# Nanobody side chains at the surface of PTS transporter subunit EIIB

The target is PTS transporter subunit EIIB from Paenibacillus.

Target sequence: MNYDQLAKEILSRVGGIENVTSVVHCVTRLRFQLKDEGLAKTEELKNLSGVITVMQSGGQYQVVVGNEVPDVHKAITKIRKWSSDDEETLIPMTKKHPKETSSIVLLI

Starting nanobody, numbered sequentially rather than by an antibody scheme: EVQLVESGGGLVQAGGSLRLFCAASGFTVSSYLMAWLRQAPGKRREWVALIGKGGDTIYADSVKDRFTISRDNAKNTVSLQMNSLKPEDTAIYFCARYSGLSYDLWGQGTQVTVSS

A model of the two together, with the target as the first chain:
Amino acid sequence: MNYDQLAKEILSRVGGIENVTSVVHCVTRLRFQLKDEGLAKTEELKNLSGVITVMQSGGQYQVVVGNEVPDVHKAITKIRKWSSDDEETLIPMTKKHPKETSSIVLLI
Amino acid sequence: EVQLVESGGGLVQAGGSLRLFCAASGFTVSSYLMAWLRQAPGKRREWVALIGKGGDTIYADSVKDRFTISRDNAKNTVSLQMNSLKPEDTAIYFCARYSGLSYDLWGQGTQVTVSS
């Protein structure tokens, strides 16, 4: 499974990109802030190849993917960027998403 | 050449303890994420515990505070100390290596049976 495919599978199961307020990562985990955690398909996520487990803690929806998490996070960010650019713009304008930091590392 | 071999399973009374061992050959355990998973009869395999390259650990809620995953780099082993065992802990326990986005190496499994 490649990072782009896994990112799509995760996003669809957290309620789609419109349900994601923010996503950051630590050493092994994606940390989502979701508008409605009730839209997440937690048991399907736990059964995805490339997902070790899902944990909900501290108001975060956490998807444990392992040490490849920086690449999966980058793939998720790319999907959100292209969705935004698909609205009206023919040229992607966003260099980085200023509200989402890519480098917050929290130990498990 | 590259393999994982589990041991230490058996029959134990509820409230008892067991220690499982996972011996690795052909690679260094500290260079990978290592995990324990288990499969109860008629159920799908579920993740139990993970130990990271740096030694940090995470546990499934159902075993937190009862199970401890650890690593012995000198012996190239991973172990699972299981305390306060319950009948619902009855399963085949597998040691696995996680690399990339998948478990790419599995042991044969060791049976743990907890009687009431």

All structures and outcomes here are computed predictions, and none has been measured in the laboratory.

## The CDR loops around target Ile52

What happens when the binder's leucine 33 is changed to glutamine in CDR1 and tyrosine 98 to asparagine in CDR3?

Result: Predicted binding is far weaker, with no reliable pose. In the starting design, Leu33 packs against target Thr28, Gly66 and Asn67. Tyr98 rests on target Ile52 and hydrogen-bonds to the target backbone at Gly50 and Val65. The polar replacements probably pack less well, though either could be responsible.

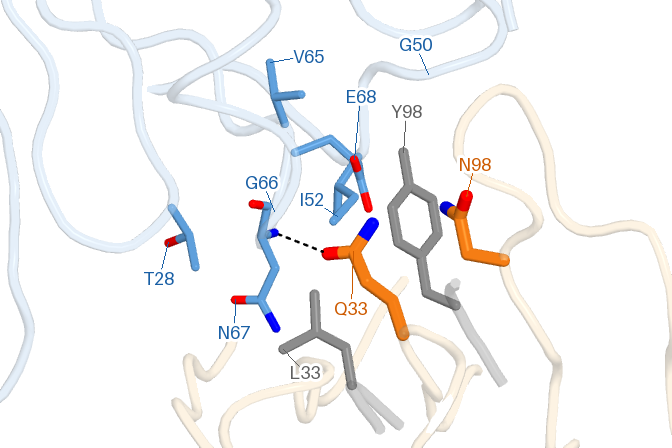
Leucine 33 to glutamine and tyrosine 98 to asparagine near target Ile52 and Gly66, with old side chains gray, new ones orange and target residues blue. These views use one predicted model apiece and draw its polar contacts as dashes; the description keeps to bonds found in a majority of the models.

How does leucine 33 to alanine fare alongside glycine 54 to aspartate in CDR2?

Result: The variant scores far below the starting design and cannot be placed confidently. Alanine removes most of Leu33's packing surface. Gly54 has no consistent target contact, but aspartate could restrict the loop's shape.

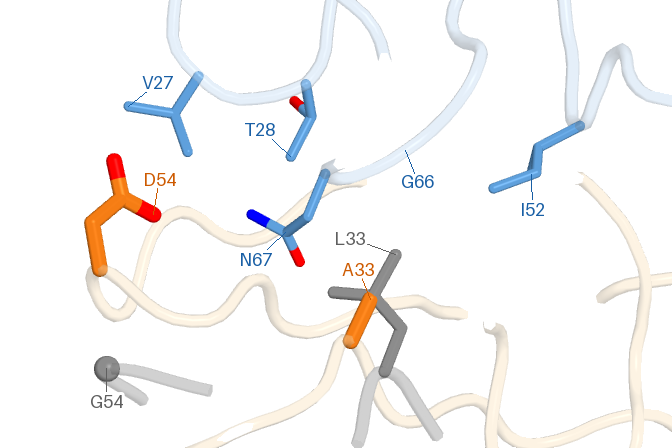
Leucine 33 to alanine and glycine 54 to aspartate, with target Thr28, Gly66 and Asn67.

What follows from isoleucine 58 to valine in CDR2 and leucine 101 to histidine in CDR3?

Result: The pair is predicted to bind far worse, and its pose is uncertain. Ile58 touches target Val64 and Ile108. Leu101 lies against target Tyr3, Leu6, Gly50 and Glu68, sharing a backbone hydrogen bond with Gly50. Shorter valine and more polar histidine may both weaken hydrophobic packing.

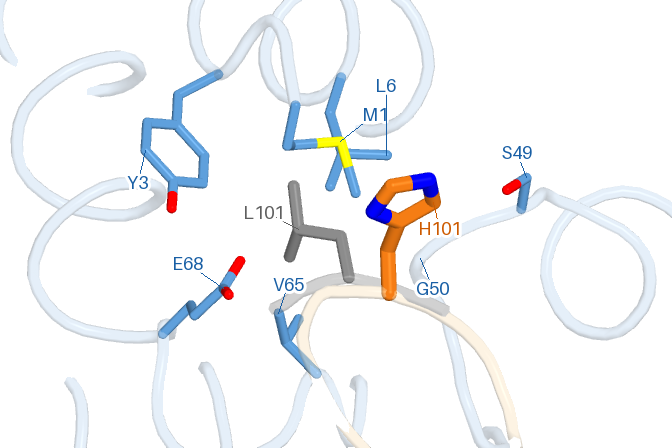
Leucine 101 to histidine beside target Tyr3, Leu6 and Gly50.

What if isoleucine 58 to valine joins three CDR3 swaps: tyrosine 98 to asparagine, glycine 100 to phenylalanine and tyrosine 103 to alanine?

Result: Predicted binding is much weaker, and no dependable pose emerges. Gly100 only grazes target Glu68, as Tyr103 does target Ile52. Losing Tyr98's ring is a plausible cause, but the swaps cannot be separated.

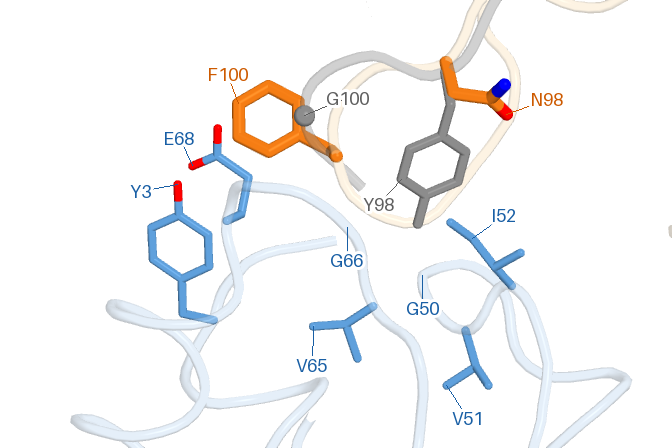
Tyrosine 98 to asparagine and glycine 100 to phenylalanine, overlaid on the earlier pose near target Ile52 and Glu68.

## The interface margins and adjoining loop positions

What comes of methionine 34 to isoleucine in CDR1 and tyrosine 59 to phenylalanine in CDR2?

Result: This variant is predicted to bind better and becomes the working design. Neither residue at 34 makes steady target contact, and both rings at 59 merely brush target Met55, so direct contacts do not explain the gain.

The swaps may instead reposition the loops. Leu33 trades target Thr28 and Asn67 for Ile52, Lys53 gains a backbone hydrogen bond to target Asn67, and Asp56 now touches target Val27. Tyr98 loses its bond to target Val65.

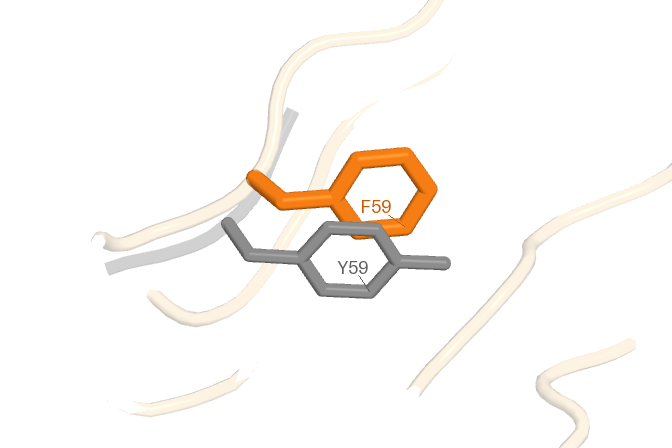
Tyrosine 59 to phenylalanine, with no target residue near enough to draw.

How does CDR2 respond to leucine 50 to tryptophan and aspartate 56 to valine?

Result: The swaps are predicted to weaken binding greatly, leaving the placement unresolved. Leu50 sits against target Ile52, where tryptophan may be too bulky. Valine also removes the charge from a position beside target Val27.

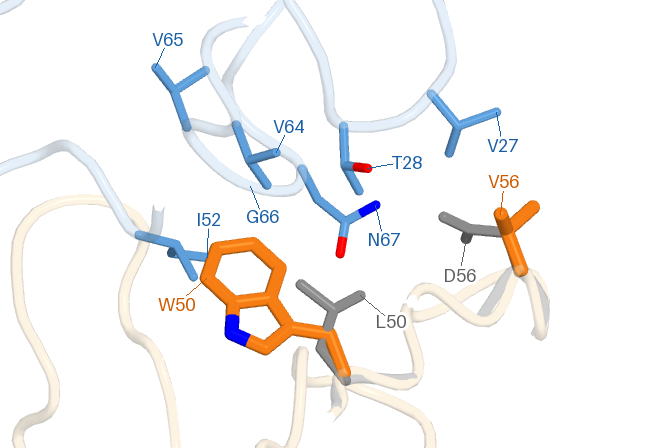
Leucine 50 to tryptophan and aspartate 56 to valine, overlaid on the earlier pose near target Val27 and Ile52.

## CDR3 and its neighbors along target Tyr3, Leu6 and Gly50

What does combining leucine 33 to alanine with leucine 101 to histidine do?

Result: It scores far below the working design, without a trustworthy pose. Leu33 now packs against target Ile52 and Gly66, and Leu101 against target Tyr3 and Leu6. Both patches probably need more nonpolar surface than these replacements offer.

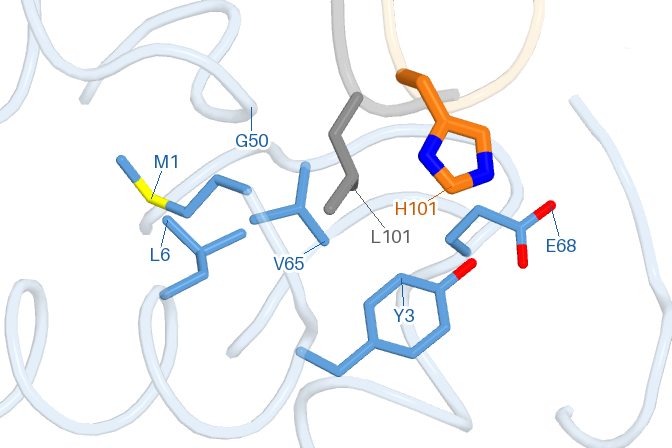
Leucine 101 to histidine near target Tyr3, Leu6 and Glu68.

What about tyrosine 98 to valine with serine 102 to tyrosine, both in CDR3?

Result: The variant is predicted to bind much more weakly, in no well-defined orientation. Valine lacks the reach of Tyr98 across target Ile52 and cannot replace its hydrogen bond to target Gly50. Ser102 has no regular target contact, so a ring there may not compensate.

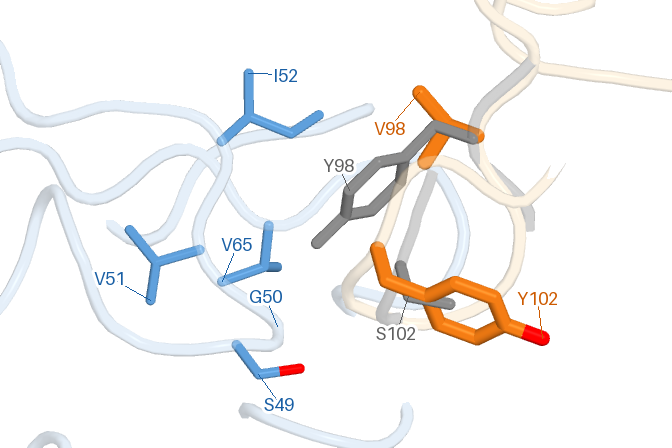
Serine 102 to tyrosine and tyrosine 98 to valine, overlaid on the earlier pose near target Gly50 and Ile52.

What is the effect of aspartate 56 to leucine and leucine 101 to glycine?

Result: Predicted binding is far weaker. Leu56 still touches target Val27, and Gly101 keeps the backbone hydrogen bond with target Gly50, but the packing on target Tyr3 and Leu6 disappears. Elsewhere, Leu33 leaves target Gly66, Ile58 leaves target Val64, and Lys53 loses its bond to target Asn67. The backbone bond at 101 seems unable to stand in for the leucine side chain.

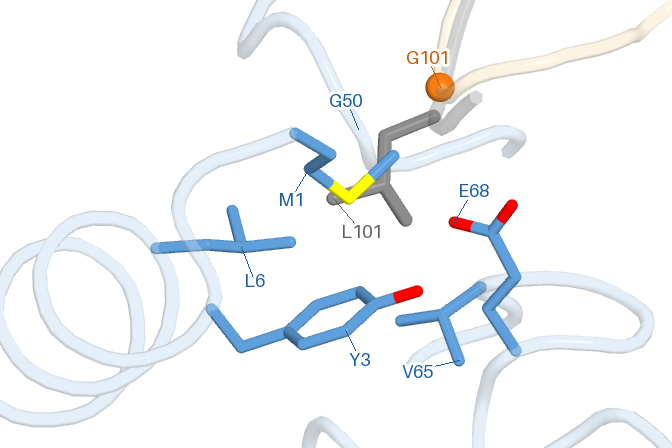
Leucine 101 to glycine beside target Tyr3, Leu6 and Gly50.

How do leucine 33 to arginine, leucine 50 to isoleucine, aspartate 56 to glutamate and glycine 100 to leucine fare together?

Result: They score far below the working design and yield no convincing pose. Leu33 and Leu50 both rest on target Ile52, Asp56 touches target Val27, and Gly100's backbone now hydrogen-bonds to target Glu68. Arginine's charge beside Ile52 may be costly, but this says little about each swap alone.

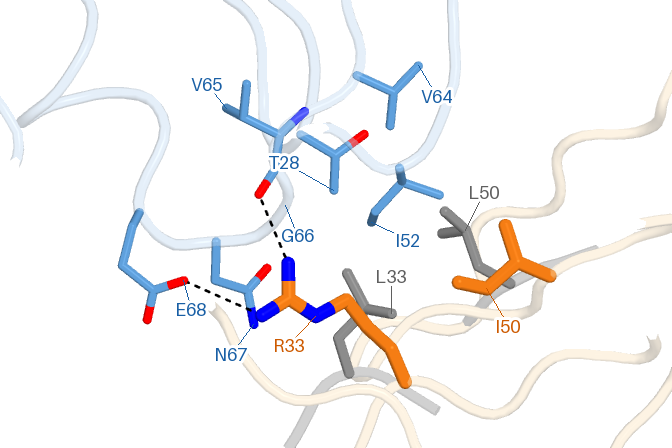
Leucine 33 to arginine and leucine 50 to isoleucine around target Ile52 and Gly66.

What happens with tyrosine 98 to arginine and leucine 101 to tyrosine?

Result: The pair is predicted to bind far worse, with its position on the target in doubt. Arginine puts a flexible, charged chain where a ring covered target Ile52. Tyrosine may fit poorly where Leu101 meets target Tyr3 and Leu6.

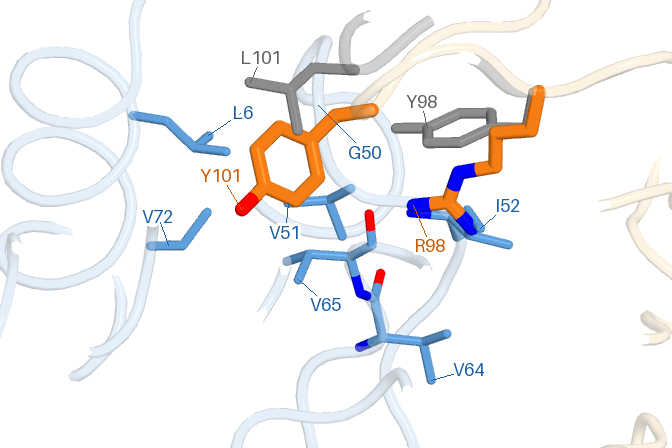
Leucine 101 to tyrosine and tyrosine 98 to arginine, overlaid on the earlier pose near target Leu6, Ile52 and Val72.

## CDR1, CDR2 and CDR3 across the target's strands and loops

What if leucine 33 to alanine accompanies isoleucine 34 to methionine?

Result: Predicted binding is much weaker, and the pose is unreliable. Met34 restores the starting residue at a position without steady target contact. Since the starting design tolerates it, suspicion falls mainly on losing Leu33's packing against target Ile52 and Gly66.

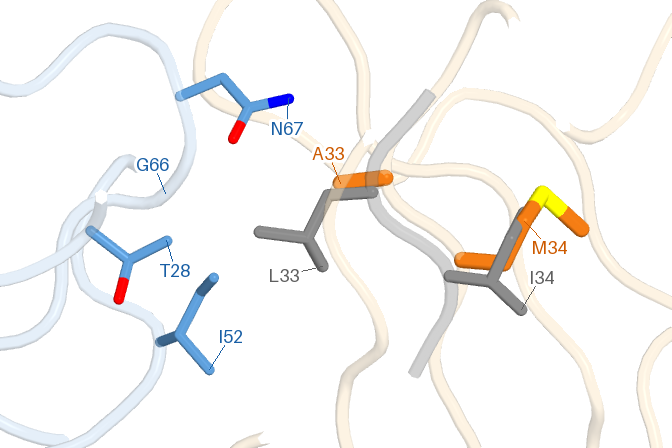
Leucine 33 to alanine and isoleucine 34 to methionine, with target Ile52 and Gly66.

How does aspartate 56 to leucine do with tyrosine 98 to leucine?

Result: The variant scores far below the working design, with no settled pose. Leucine at 98 is hydrophobic but lacks both the flat ring and the hydroxyl that bonds to target Gly50. Removing the charge at 56, next to target Val27, may also contribute.

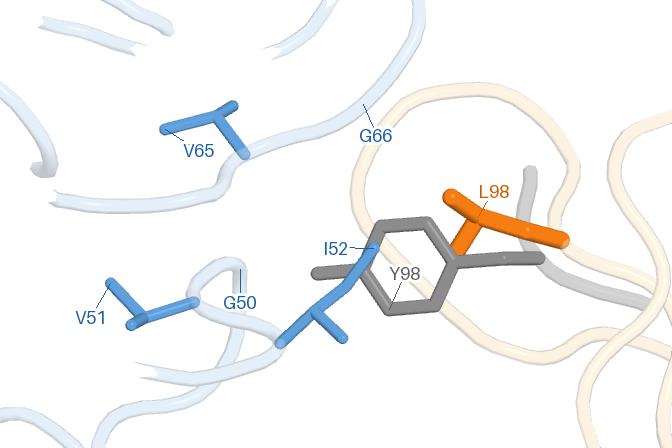
Tyrosine 98 to leucine near target Gly50, Ile52 and Val65.

What results from leucine 33 to alanine and isoleucine 58 to alanine?

Result: These swaps are predicted to weaken binding sharply, and the complex cannot be modelled with confidence. Ile58 now lies against target Arg29, Met55 and Val64. Trimming it along with Leu33 probably leaves gaps at both sites.

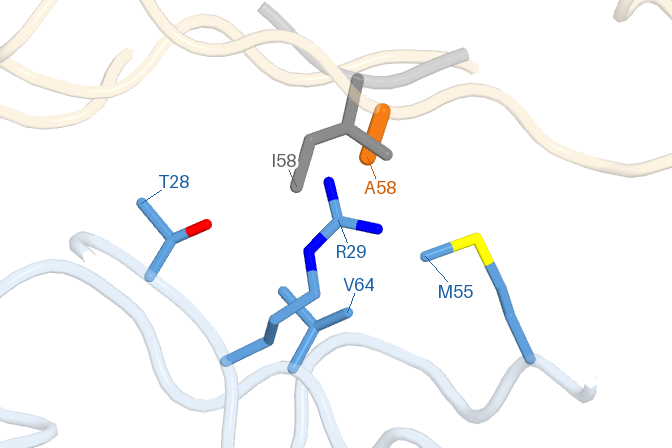
Isoleucine 58 to alanine beside target Arg29, Met55 and Val64.

What about lysine 53 to phenylalanine in CDR2 with leucine 101 to glutamate?

Result: Predicted binding is far weaker, with no credible pose. Lys53 packs against target Asn67 and bonds to it through its backbone, which phenylalanine could in principle still do. Glutamate at 101 seems the harder fit, bringing negative charge to target Tyr3 and Leu6, near target Glu68.

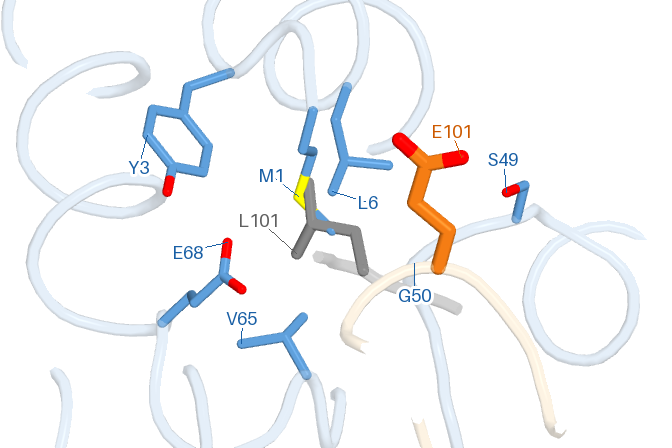
Leucine 101 to glutamate near target Tyr3, Leu6 and Glu68.

What follows from glycine 52 to histidine in CDR2 and tyrosine 98 to tryptophan?

Result: Predicted binding is about the same, so the working design stays. Whereas Gly52 only skims target Asn67, His52 hydrogen-bonds to it and packs against it and target Val27 and Thr28. Trp98 covers target Gly50, Val51 and Ile52 but lacks tyrosine's hydrogen bond.

Elsewhere, Trp47 reaches target Met55 and Leu101's backbone bonds to target Ser49. However, Ile58 leaves Met55, and the backbone bonds from Lys53 to target Asn67 and Gly100 to target Glu68 vanish. Gains and losses appear to cancel.

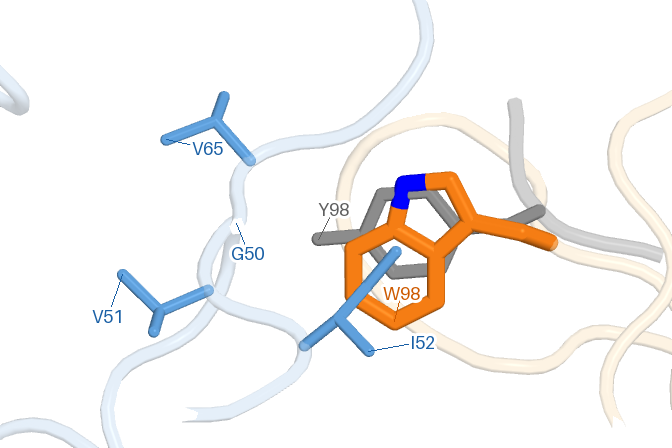
Tyrosine 98 to tryptophan against target Gly50, Val51 and Ile52.

## Positions facing target Arg29, Val65 and Gly66

How does CDR2 take glycine 52 to alanine, aspartate 56 to glutamate, isoleucine 58 to leucine and phenylalanine 59 to tyrosine?

Result: The variant is predicted to bind more tightly, and all four swaps enter the working design. Glu56 keeps the contact with target Val27, hydrogen-bonds to the side chain and backbone of target Thr28, and forms a salt bridge with target Arg29. Its extra reach is a likely contributor, though it is not isolated.

Leu58 keeps isoleucine's partners, Ala52 lightly touches target Thr28 and Asn67, and the restored Tyr59 still just brushes target Met55. Framework Arg44 gains a hydrogen bond to target Asn47.

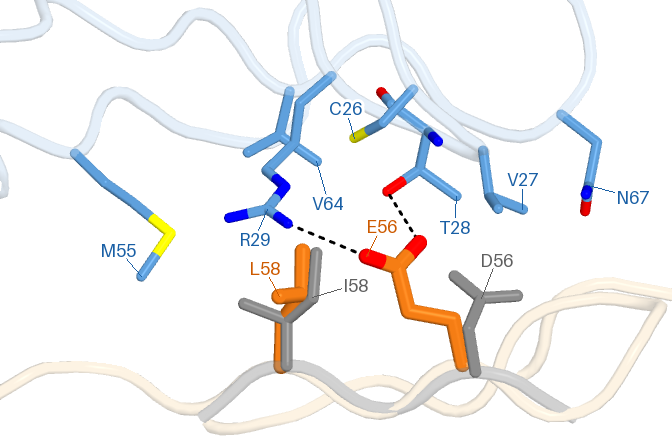
Isoleucine 58 to leucine and aspartate 56 to glutamate near target Thr28, Arg29 and Met55.

What does tyrosine 98 to tryptophan do alongside glycine 100 to arginine?

Result: The pair is predicted to strengthen binding and is carried forward. Trp98 spreads over target Gly50, Val51, Ile52 and Val65, and hydrogen-bonds to the backbone of Val65 in place of Gly50. Arg100 keeps the backbone bond to target Glu68, with no salt bridge seen. Glu56 loses its Val27 contact and its bond to the Thr28 backbone.

The broader ring may help, but tryptophan brought no net gain alongside His52, so its value may depend on the surrounding residues.

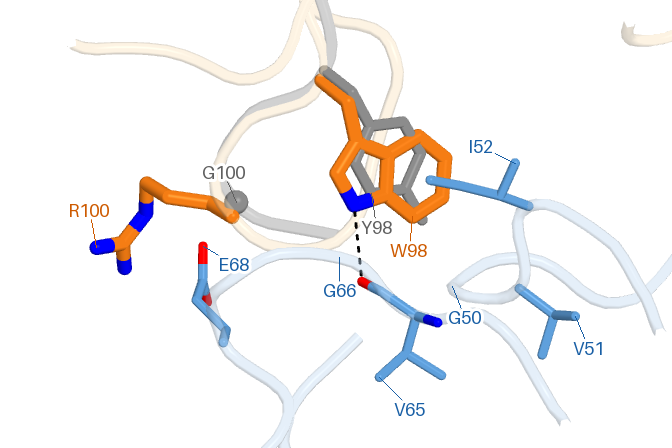
Tyrosine 98 to tryptophan and glycine 100 to arginine near target Ile52, Val65 and Glu68.

What comes of leucine 33 to tyrosine and leucine 101 to glycine?

Result: The variant is predicted to bind far worse and is set aside. Tyr33 keeps target Gly66, reaches Thr28 and bonds to the backbone of Asn67, but leaves Ile52. Gly101 makes a backbone bond with target Gly50 while giving up leucine's packing on target Tyr3, Leu6 and Val72.

Trp47 also leaves target Ile52, Lys53 loses its bond to target Asn67, and Trp98 its bond to target Val65. The new hydrogen bonds apparently cannot offset these losses.

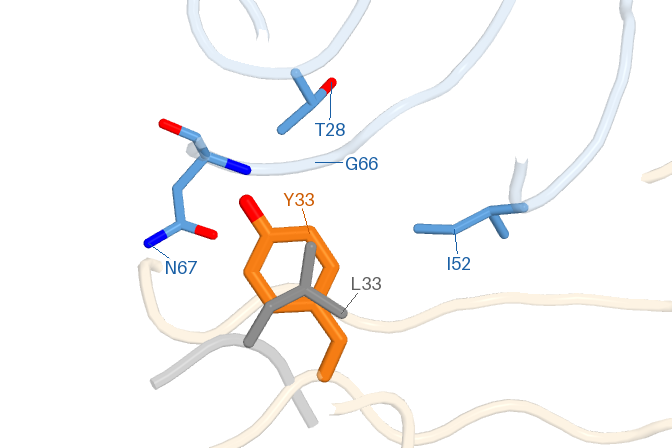
Leucine 33 to tyrosine among target Thr28, Ile52, Gly66 and Asn67.

## The interface as a whole

The best design carries Ile34, Ala52, Glu56, Leu58, Trp98 and Arg100. It is predicted to bind far better than the starting nanobody, with a confidently modelled interface.

Its sequence is: EVQLVESGGGLVQAGGSLRLFCAASGFTVSSYLIAWLRQAPGKRREWVALIAKGGETLYADSVKDRFTISRDNAKNTVSLQMNSLKPEDTAIYFCARWSRLSYDLWGQGTQVTVSS

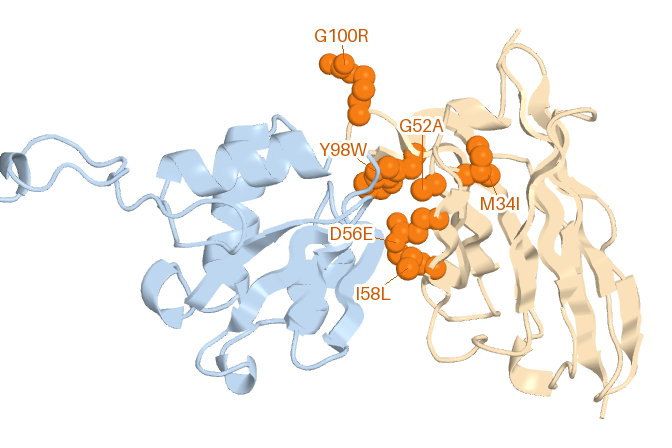
The final complex, with the target pale blue, the binder pale orange and side chains that differ from the start as orange spheres.

The predictions favor a hydrophobic cluster around target Ile52, made of the binder's Leu33, Trp47, Leu50 and a large aromatic residue at 98, best seen with tryptophan. They also favor leucine at 101 against target Tyr3, Leu6 and Val72, and leucine or isoleucine at 58 against target Arg29, Met55 and Val64. Around this core, Glu56 pairs with target Thr28 and Arg29, while the backbones at 53 and 100 bond to target Asn67 and Glu68.

Because swaps always came in groups, individual effects remain inferences. Even so, the predictions argue against replacing Leu33 or Leu101, removing the aromatic ring at 98, shortening the side chain at 58, or exchanging the acid at 56 for a hydrophobic residue.